Biochemist: Which surface of the target does this antibody Fv cover? The target is an N-acetyltransferase domain-containing protein from Enterococcus.

Its sequence is: MKEHLMEVQVICYQKQVIGIVEAHEINYSLRSAYLSYWLDRNFQQKGIMSKAISDFLTYLYSSRSLKHFFLVINCQNTRSIRLAQKLGFHLEGYASEFQFEAQFLPDCYFFHLNYQP

The starting Fv is: VH: EVQLQESGPSLVKPSQTLSLTCSVTGDSIDLGYSSWIRKFPGNKLEYMGYISGDGRTKYHPSLKSRISITRDTSKNQYYLQLNSVTTEDTATYYCARSGLYYWGQGTSVTVSS VL: DIVLTQSPATLSVTPGDSVSLSCRASQSVIDFLHWYQQKSHESPRLLIKYASMLESGIPSRFSGSGSGTDFTLSINSVETEDFGMYFCQQQSSYPKTFGGGTKLEIK

Predicted complex (target, then binder):
């Protein structure tokens, strides 16, 4: 059995990489991972990143047996907050309240998705 | 499917400690927040506090001298203890998880002599 | 603590009426405001999340609007199954707090 410490997928448009989605801090025992993503500002339209993350979640669930996904989002990043809400993530609170390492991220929200395919 | 169920006594005498259990299936209490909420007669809801997946707790300021929320991850259960109860603690007690998306059925607790 | 003030406290209506329930926060909760229904002897049921997002499986006659401090839950053409208590709940600041509730009852 191979353990993957990180999973990454790229988003391409006309042979150009315009973004990424990744899973990191993977815990196979708890079936959990943190997600991060980036999309070029010229391609920030509704639907692109939402679709990419949805497909990635399906892959992580089906191929890696991951079920619990976390997002740590700066409180001022309204676009990412809205995306997390639309994808069905539940706001748990401030990241600093949940994890010790997150004490150095005082202005971040902690979102959790218990993925239900 | 995620299910939460409260259990414990329905009657507690004043000055005693109220102890309740939330049994969780279909989800892991090692992740996220596990909360207790109560509903008083008259339909007032009060968020009492939580225990996080890594064991950190935070309580409603009005309760912090009397409340303890603990967990047993091997049983996937978390617990409420409320010390020195009075008749004002008579309520229906709920456990809730995932930003209060999942709720237990509630357990009615009466504090009386 | 953020105080949520719901009005009216009681709303008496006939099935078929359309109604609006108000929730006002003592400070901005952005859109981290949720609406719950609670019928007698049941646990709260999530209706609207993040001010305006209809929860899966909830009838489309329910809708939510607002942001910041002023929020509204609307029920278009009330059905007999809709009678009960309605609570707003915020999670912008610790501790999470609830409104005092609006009782929707048959006239």
């Amino acid at each position: 059995m191979k353990e993957h410490l990180m999973e990454v997928q790229v988003i391409c448009y006309q042979k150009q990489v315009i973004g990424i989605v990744e899973a990191h801090e993977i815990n196979y025992s708890l079936r959990s991972a943190y997600l991060s993503y980036w999309l070029d500002r010229n391609f920030q339209q509704k639907g692109i990143m939402s679709k990419a993350i949805s497909d990635f979640l399906t892959y992580l669930y089906s191929s890696r047996s991951l079920k619990h996904f976390f997002l740590v989002i700066n409180c001022q990043n309204t676009r990412s907050i809205r995306l997390a809400q639309k994808l069905g993530f539940h706001l748990e609170g401030y990241a600093s309240e949940f994890q010790f390492e997150a004490q150095f991220l005082p202005d971040c929200y902690f979102f959790h998705l218990n993925y239900q395919p | 499917e995620v299910q939460l169920q409260e259990s414990g006594p329905s009657l507690v005498k004043p000055s005693q400690t109220l102890s309740l259990t939330c049994s969780v299936t279909g989800d892991s209490i090692d992740l996220g927040y596990s909360s207790w909420i109560r509903k008083f007669p008259g339909n007032k809801l009060e968020y009492m506090g939580y225990i996080s997946g890594d064991g950190r707790t935070k309580y409603h300021p009005s309760l912090k001298s009397r409340i303890s929320i603990t967990r047993d991850t091997s049983k996937n259960q978390y617990y409420l203890q409320l010390n020195s109860v009075t008749t004002e603690d008579t309520a229906t007690y709920y456990c809730a998880r995932s930003g209060l998306y999942y709720w237990g059925q509630g357990t009615s607790v009466t504090v009386s002599s | 603590d953020i105080v949520l003030t719901q009005s009216p406290a009681t709303l008496s209506v006939t099935p078929g009426d359309s109604v609006s329930l108000s929730c006002r926060a003592s400070q901005s909760v952005i859109d981290f405001l949720h609406w719950y229904q609670q019928k007698s002897h049941e646990s709260p049921r999530l209706l609207i999340k993040y001010a305006s997002m209809l929860e899966s499986g909830i009838p489309s006659r329910f809708s939510g609007s607002g942001s910041g401090t002023d929020f509204t839950l609307s029920i278009n053409s009330v059905e007999t199954e809709d009678f009960g208590m309605y609570f707003c709940q915020q999670q912008s600041s610790y501790p999470k707090t609830f409104g005092g509730g609006t009782k929707l009852e048959i006239k």

Structural biologist: It covers several strands, including their exposed backbone, and a neighboring helix. All structures and binding outcomes here are computed, not measured. H: and L: mark the heavy and light chains, target residues have no prefix, and numbering is sequential along each chain.

At the start, H:Y33 lies against E92 and F98, H:L31 sits among L30, S32, H68 and F70, and L:F32 meets I81, L91 and Y109. L:Y50 hydrogen-bonds to the backbone of F89 and L91. Each candidate is built on the best design so far, the reference, and compared with it.

Biochemist: Does H:D54→R make this binder stickier to the target?

Structural biologist: Yes, it is predicted to be stickier. In CDR-H2, the aspartate only grazes F98 and Q99, whereas arginine rests against both, probably thanks to its longer reach. H:Y33 and H:S52 also gain hydrogen bonds to the target backbone. This becomes the reference.

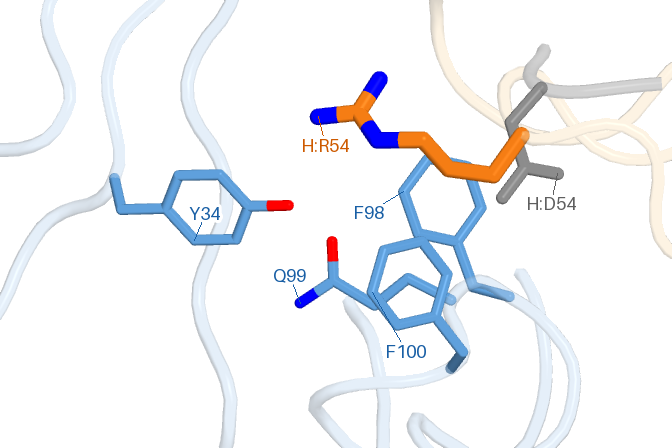
H:D54→R, with the old side chain in gray, the new one in orange, and target residues Y34, F98, Q99 and F100 in blue. Dashes in these pictures mark polar contacts in a single prediction; the discussion ignores those that don't recur across predictions.

Biochemist: Would H:S52→N, L:Y50→I and L:M53→E hurt the binder's grip?

Structural biologist: Yes, they are expected to weaken binding greatly, so the reference stays. H:N52 loses the serine's bond to the F98 backbone, and L:E53 gives up methionine's contacts with R82, Q85 and K86. L:I50 still touches Q85 but has no hydroxyl for the backbone of F89 and L91. Any of these losses could matter.

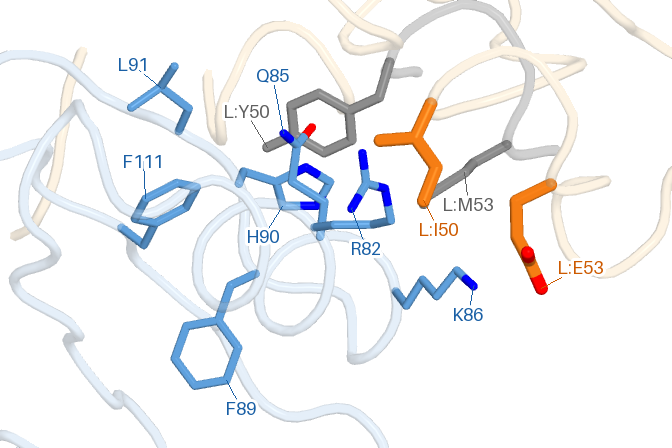
L:Y50→I and L:M53→E beside R82, Q85, K86, F89 and L91.

Biochemist: After H:G32→L, H:R54→D and L:M53→I, how well does it bind?

Structural biologist: Far less well, by prediction, and none is kept. H:L32 settles against F70, E92, F110 and H112, but H:D54 lets go of F98 and Q99, and L:I53 retains only Q85. Undoing the helpful arginine probably contributes, though the three effects cannot be separated.

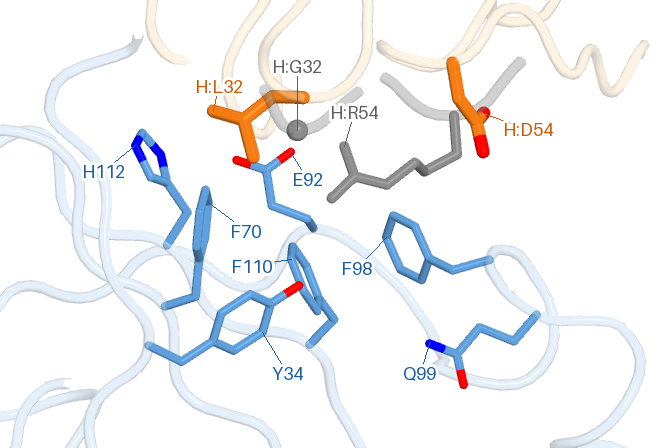
H:G32→L and H:R54→D with F70, E92, F98, Q99, F110 and H112.

Biochemist: Suppose H:D27→G and H:G53→M are present. Is this a poorer binder?

Structural biologist: No, it is modelled as about equally good. H:D27 has little contact to lose. The methionine reaches F70 and F110, but H:L31 leaves F70 and H:Y33 leaves E97 and F98, so gains and losses may cancel. The reference stands.

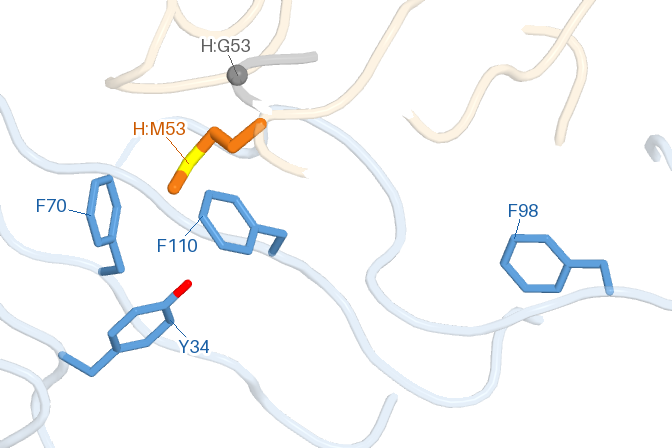
H:G53→M among Y34, F70, F98 and F110.

Biochemist: Do H:G53→N and H:S98→G make it stickier?

Structural biologist: Yes, stickier in the prediction, and both carry forward. The asparagine hydrogen-bonds to Y34 and leans on F110, where glycine has no side chain to offer. In CDR-H3, H:G98 loses a backbone bond to H90 in this model, while the backbones of H:L31 and H:Y33 gain bonds to H112 and E92. Neither mutation can take the credit alone.

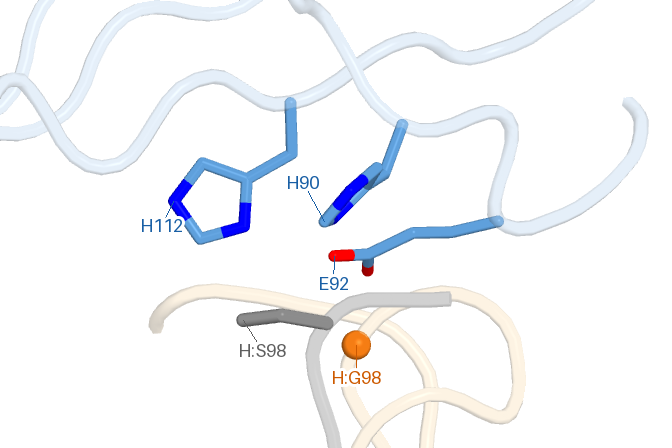
H:S98→G near H90, E92 and H112.

Biochemist: Would the candidate with H:D30→L and L:Y94→F have a weaker grip?

Structural biologist: No, its predicted grip improves, making it the reference. Both positions keep their partners: H:L30 touches the target's L30, and L:F94 the target's Y94. Shedding a charge and a hydroxyl may suit these largely nonpolar contacts. Still, the contacts don't clearly explain the gain, since light-chain polar links to R82 and H90 disappear.

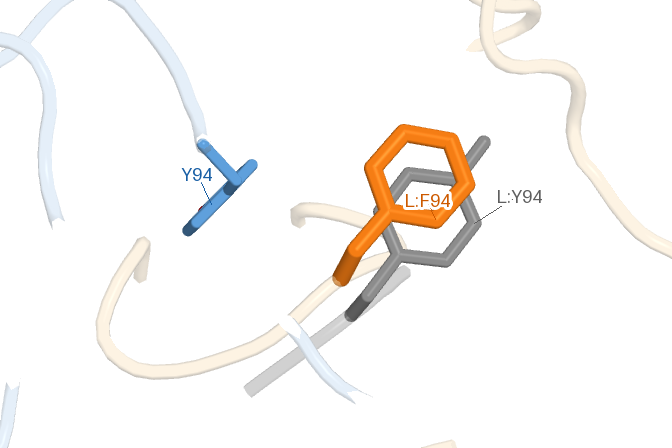
L:Y94→F next to the target's Y94.

Biochemist: After H:Y33→V and L:Q91→G, how well does it bind?

Structural biologist: Much less well, the models suggest, so both are dropped. Valine loses the tyrosine's contacts with G93 and F110 and its backbone bond to E92. Glycine scarcely reaches L91 and loses a backbone bond to Y94. The whole binder shifts, suggesting that one or both original residues help seat it.

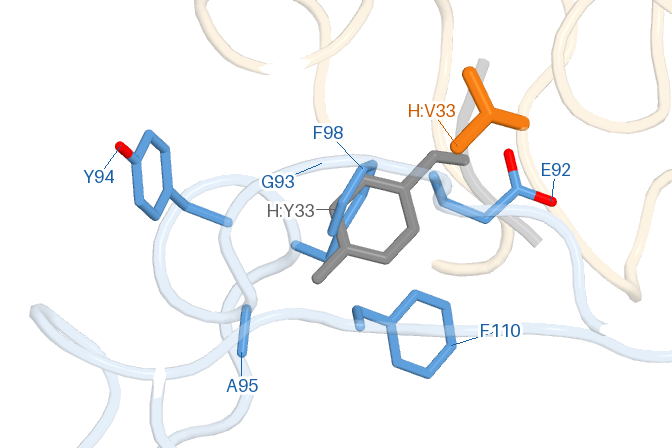
H:Y33→V with E92, G93, Y94, F98 and F110.

Biochemist: Suppose it carries H:K58→R and L:S92→F. Does it become a poorer binder?

Structural biologist: No, computed binding is about as good as before, and the reference is unchanged. H:R58 stays at the fringe of the interface, like the lysine. L:F92 bonds to Y109 through its backbone, just as serine does, which may explain the indifference to its side chain.

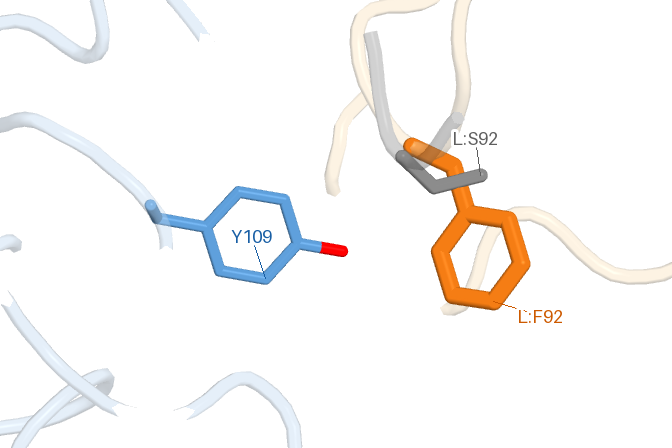
L:S92→F beside Y109.

Biochemist: Do H:N53→G and H:R54→D make it stickier?

Structural biologist: No, it is predicted to be less sticky. In the current reference, H:R54 has different partners than at first: it forms a salt bridge with E25 and a hydrogen bond to Y34. Aspartate loses both and has the same charge as E25. Glycine also removes the asparagine's contacts with Y34 and F110. H:N53 and H:R54 stay.

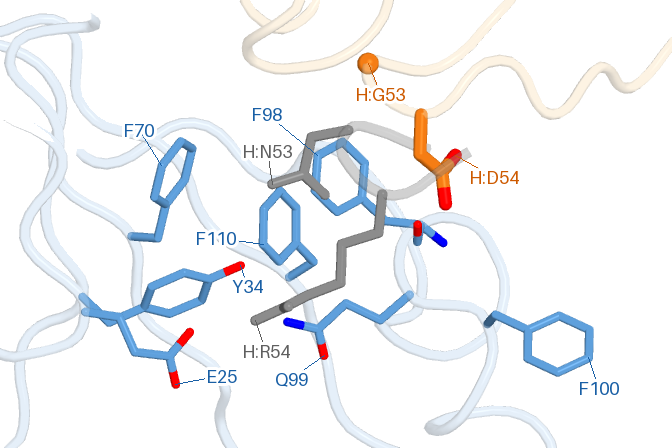
H:N53→G and H:R54→D with E25, Y34, F98 and F110.

Biochemist: Would H:L30→Y with L:Y50→G hurt its grip?

Structural biologist: Yes, modelled binding weakens, and neither is kept. H:Y30 still meets L30. L:G50 makes a backbone bond to R82 but gives up the tyrosine's hold on Q85, F89 and L91, and L:F32 slips off L91. The missing light-chain tyrosine seems the likelier cause, though it is not isolated.

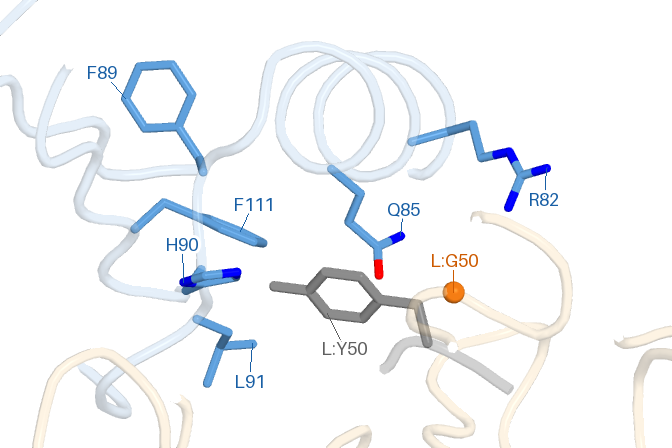
L:Y50→G facing R82, Q85, F89 and L91.

Biochemist: After H:K58→V and L:F32→S, how well does it bind?

Structural biologist: Probably less well, going by the prediction. Valine finds F104, but in CDR-L1 the small, polar serine abandons I81, L91, Y109 and F111. Uncovering that hydrophobic patch plausibly outweighs the new contact. The reference holds.

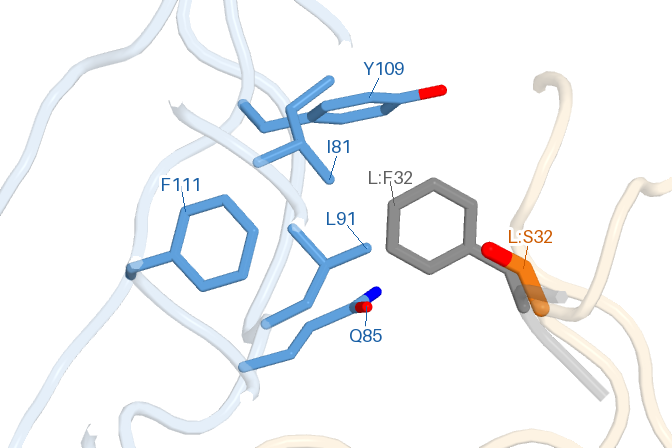
L:F32→S with I81, L91, Y109 and F111.

Biochemist: Suppose H:Y102→L and L:F32→Q are present. Is it a poorer binder?

Structural biologist: Yes, a poorer one is expected, so this candidate is set aside. H:L102 loses only a glancing contact with N114. L:Q32 hydrogen-bonds to Q85 but leaves the same hydrophobic patch, and L:K49 loses its bond to H90. A polar bond seems a poor substitute for that nonpolar cover.

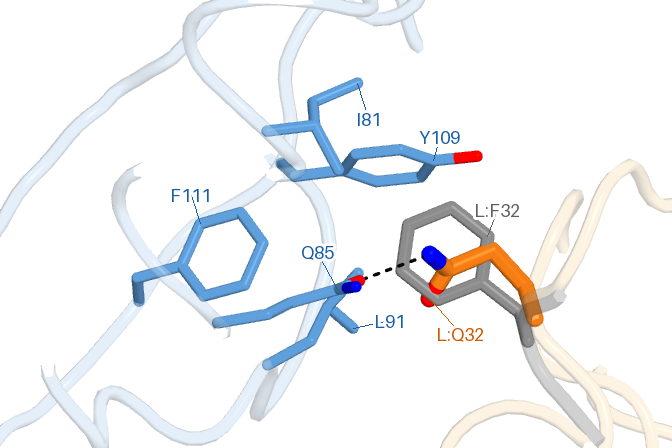
L:F32→Q with I81, Q85, L91, Y109 and F111.

Biochemist: Do H:Y33→F, H:K58→R and L:K96→P make it stickier?

Structural biologist: No, about equally sticky as modelled, so the reference remains. H:F33 preserves the tyrosine's contacts and adds Y94, suggesting that the ring matters more than the hydroxyl. H:R58 gains a salt bridge with D107, while proline loses the lysine's bond to the E92 backbone. These changes may offset each other.

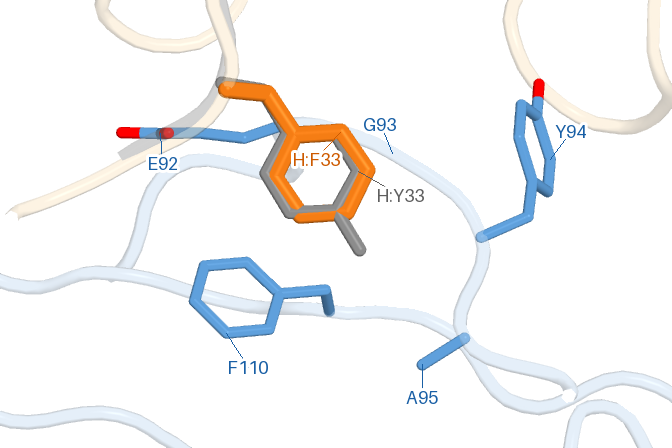
H:Y33→F alongside E92, G93, Y94 and F110.

Biochemist: Would H:K58→R, L:F32→L and L:S92→F hurt its grip?

Structural biologist: No, they are predicted to improve it, and all three enter the reference. H:R58 remains peripheral, and L:F92 keeps the backbone bond to Y109. That pair makes little difference by itself, which points to L:F32→L, at least in their company. Leucine holds L91 and Y109 while releasing I81 and F111. Meanwhile L:Y50 closes onto L91, and H:Y33 onto Y94. A smaller side chain that is still hydrophobic may let the interface settle more closely.

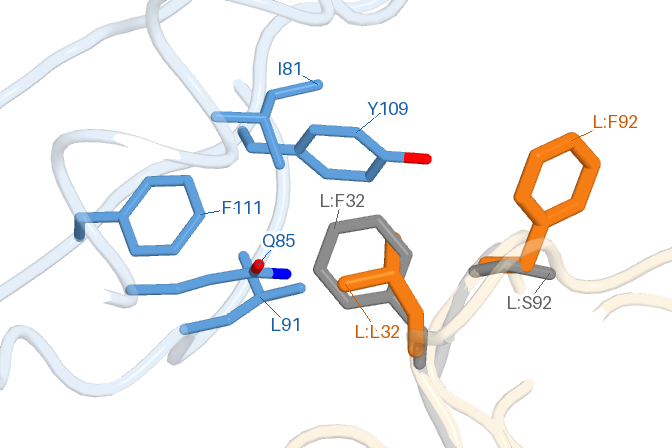
L:F32→L and L:S92→F near I81, L91, Y109 and F111.

Biochemist: After H:L31→F, how well does it bind?

Structural biologist: Less well than before, by prediction, so leucine stays. Phenylalanine keeps the contacts with L30 and H68 and the backbone bond to H112, although elsewhere L:K49 loses its bond to H90. The ring may be too bulky, but the local contacts don't explain the decline.

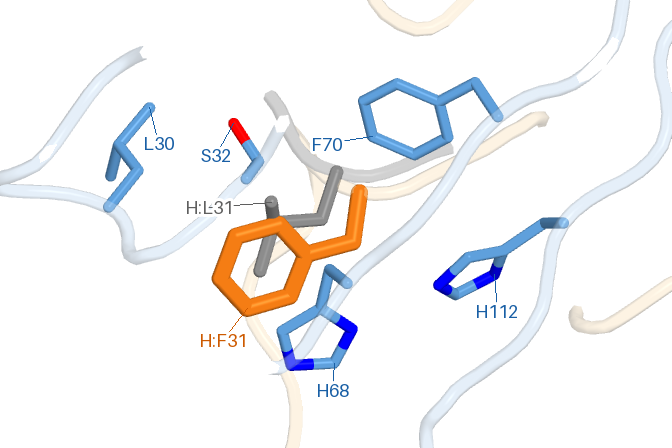
H:L31→F among L30, H68, F70 and H112.

Biochemist: Suppose it has H:Y33→L, L:S93→T and L:F94→R. Does it become a poorer binder?

Structural biologist: Yes, a far poorer one in the models, and none carries forward. H:L33 keeps the backbone bond to E92 but trades the ring's broad contacts for F98. L:T93 has no stable partner, while L:R94 stays on Y94 and adds a salt bridge with E97. The binder shifts, as it does in the H:V33 candidate, hinting that this CDR-H1 position needs an aromatic ring.

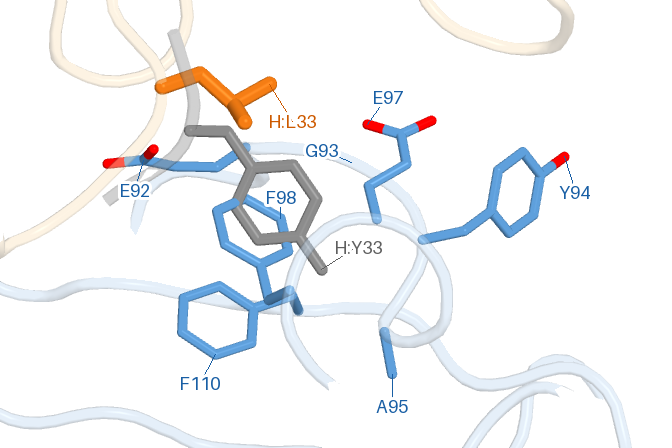
H:Y33→L with E92, G93, Y94, F98 and F110.

Biochemist: Does H:L31→F together with H:R56→E make it stickier?

Structural biologist: No, it is computed to be less sticky, and the reference stands. H:F31 again mirrors leucine's contacts, and H:E56 loses only a faint touch on Q99. Since H:L31→F is unfavorable alone, it could account for the result without the charge reversal.

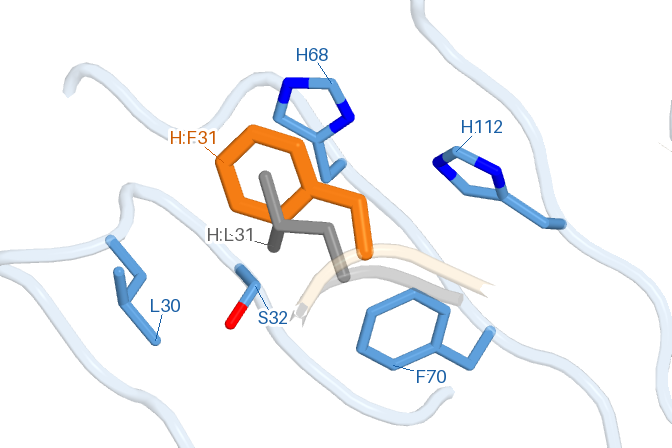
H:L31→F beside L30, S32, H68, F70 and H112.

Biochemist: Would H:Y50→N hurt its grip?

Structural biologist: No, predicted binding holds steady. The tyrosine lies against Y94 and bonds to its backbone, while asparagine makes no lasting contact, so the contacts alone don't explain this tolerance. Other residues around Y94 may suffice. With no gain, the mutation is not kept.

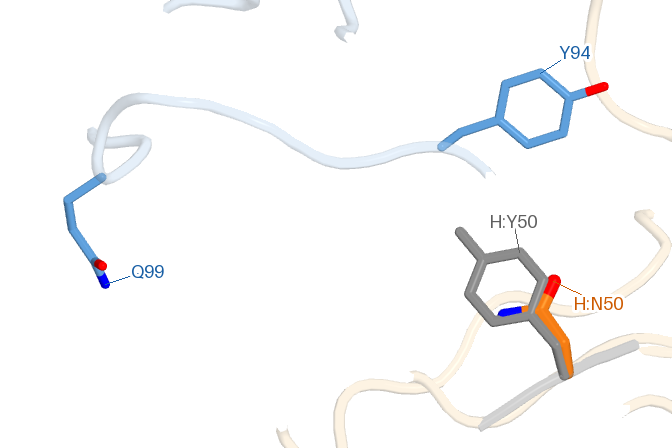
H:Y50→N near Y94 and Q99.

Biochemist: Which design comes out best overall?

Structural biologist: The one carrying H:D30→L, H:G53→N, H:D54→R, H:K58→R, H:S98→G, L:F32→L, L:S92→F and L:Y94→F. It is predicted to bind far better than the start, and its interface is modelled with confidence.

Its sequence is: VH: EVQLQESGPSLVKPSQTLSLTCSVTGDSILLGYSSWIRKFPGNKLEYMGYISNRGRTRYHPSLKSRISITRDTSKNQYYLQLNSVTTEDTATYYCARGGLYYWGQGTSVTVSS VL: DIVLTQSPATLSVTPGDSVSLSCRASQSVIDLLHWYQQKSHESPRLLIKYASMLESGIPSRFSGSGSGTDFTLSINSVETEDFGMYFCQQQFSFPKTFGGGTKLEIK

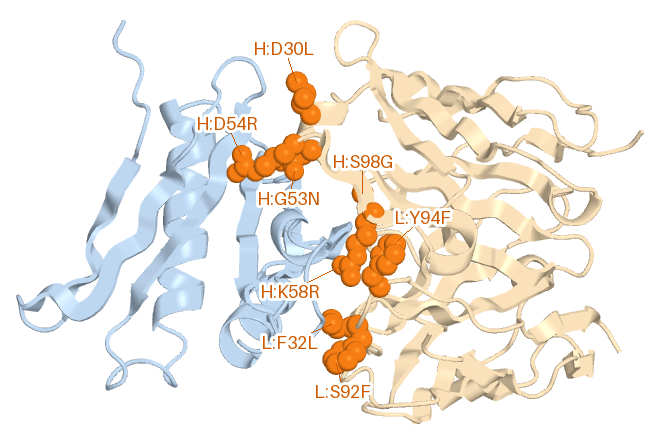
The final complex, with the target in pale blue, the binder in pale orange, and side chains that differ from the start as orange spheres.

Biochemist: So what does this target want from a binder?

Structural biologist: The predictions favor a binder that hydrogen-bonds to the exposed backbone from F89 to Y94 and covers the nonpolar side chains nearby. That means an aromatic ring at H:33 over E92, G93, Y94 and F110, and tyrosine at L:50 for the backbone of F89 and L91, supported by L:Q91 and L:K96. At L:32 they favor a hydrophobic residue against L91 and Y109, with leucine the best of those tried.

On the heavy-chain side, they favor arginine at H:54, within reach of E25 and Y34, and leucine over phenylalanine at H:31. H:N53 with H:G98, and H:L30 with L:F94, are supported only as pairs, while H:50 tolerates asparagine and H:58 accepts lysine or arginine.

The changes to avoid, judging mostly from combined mutations, are aliphatic residues at H:33, aspartate at H:54, polar residues at L:32 and loss of the tyrosine at L:50.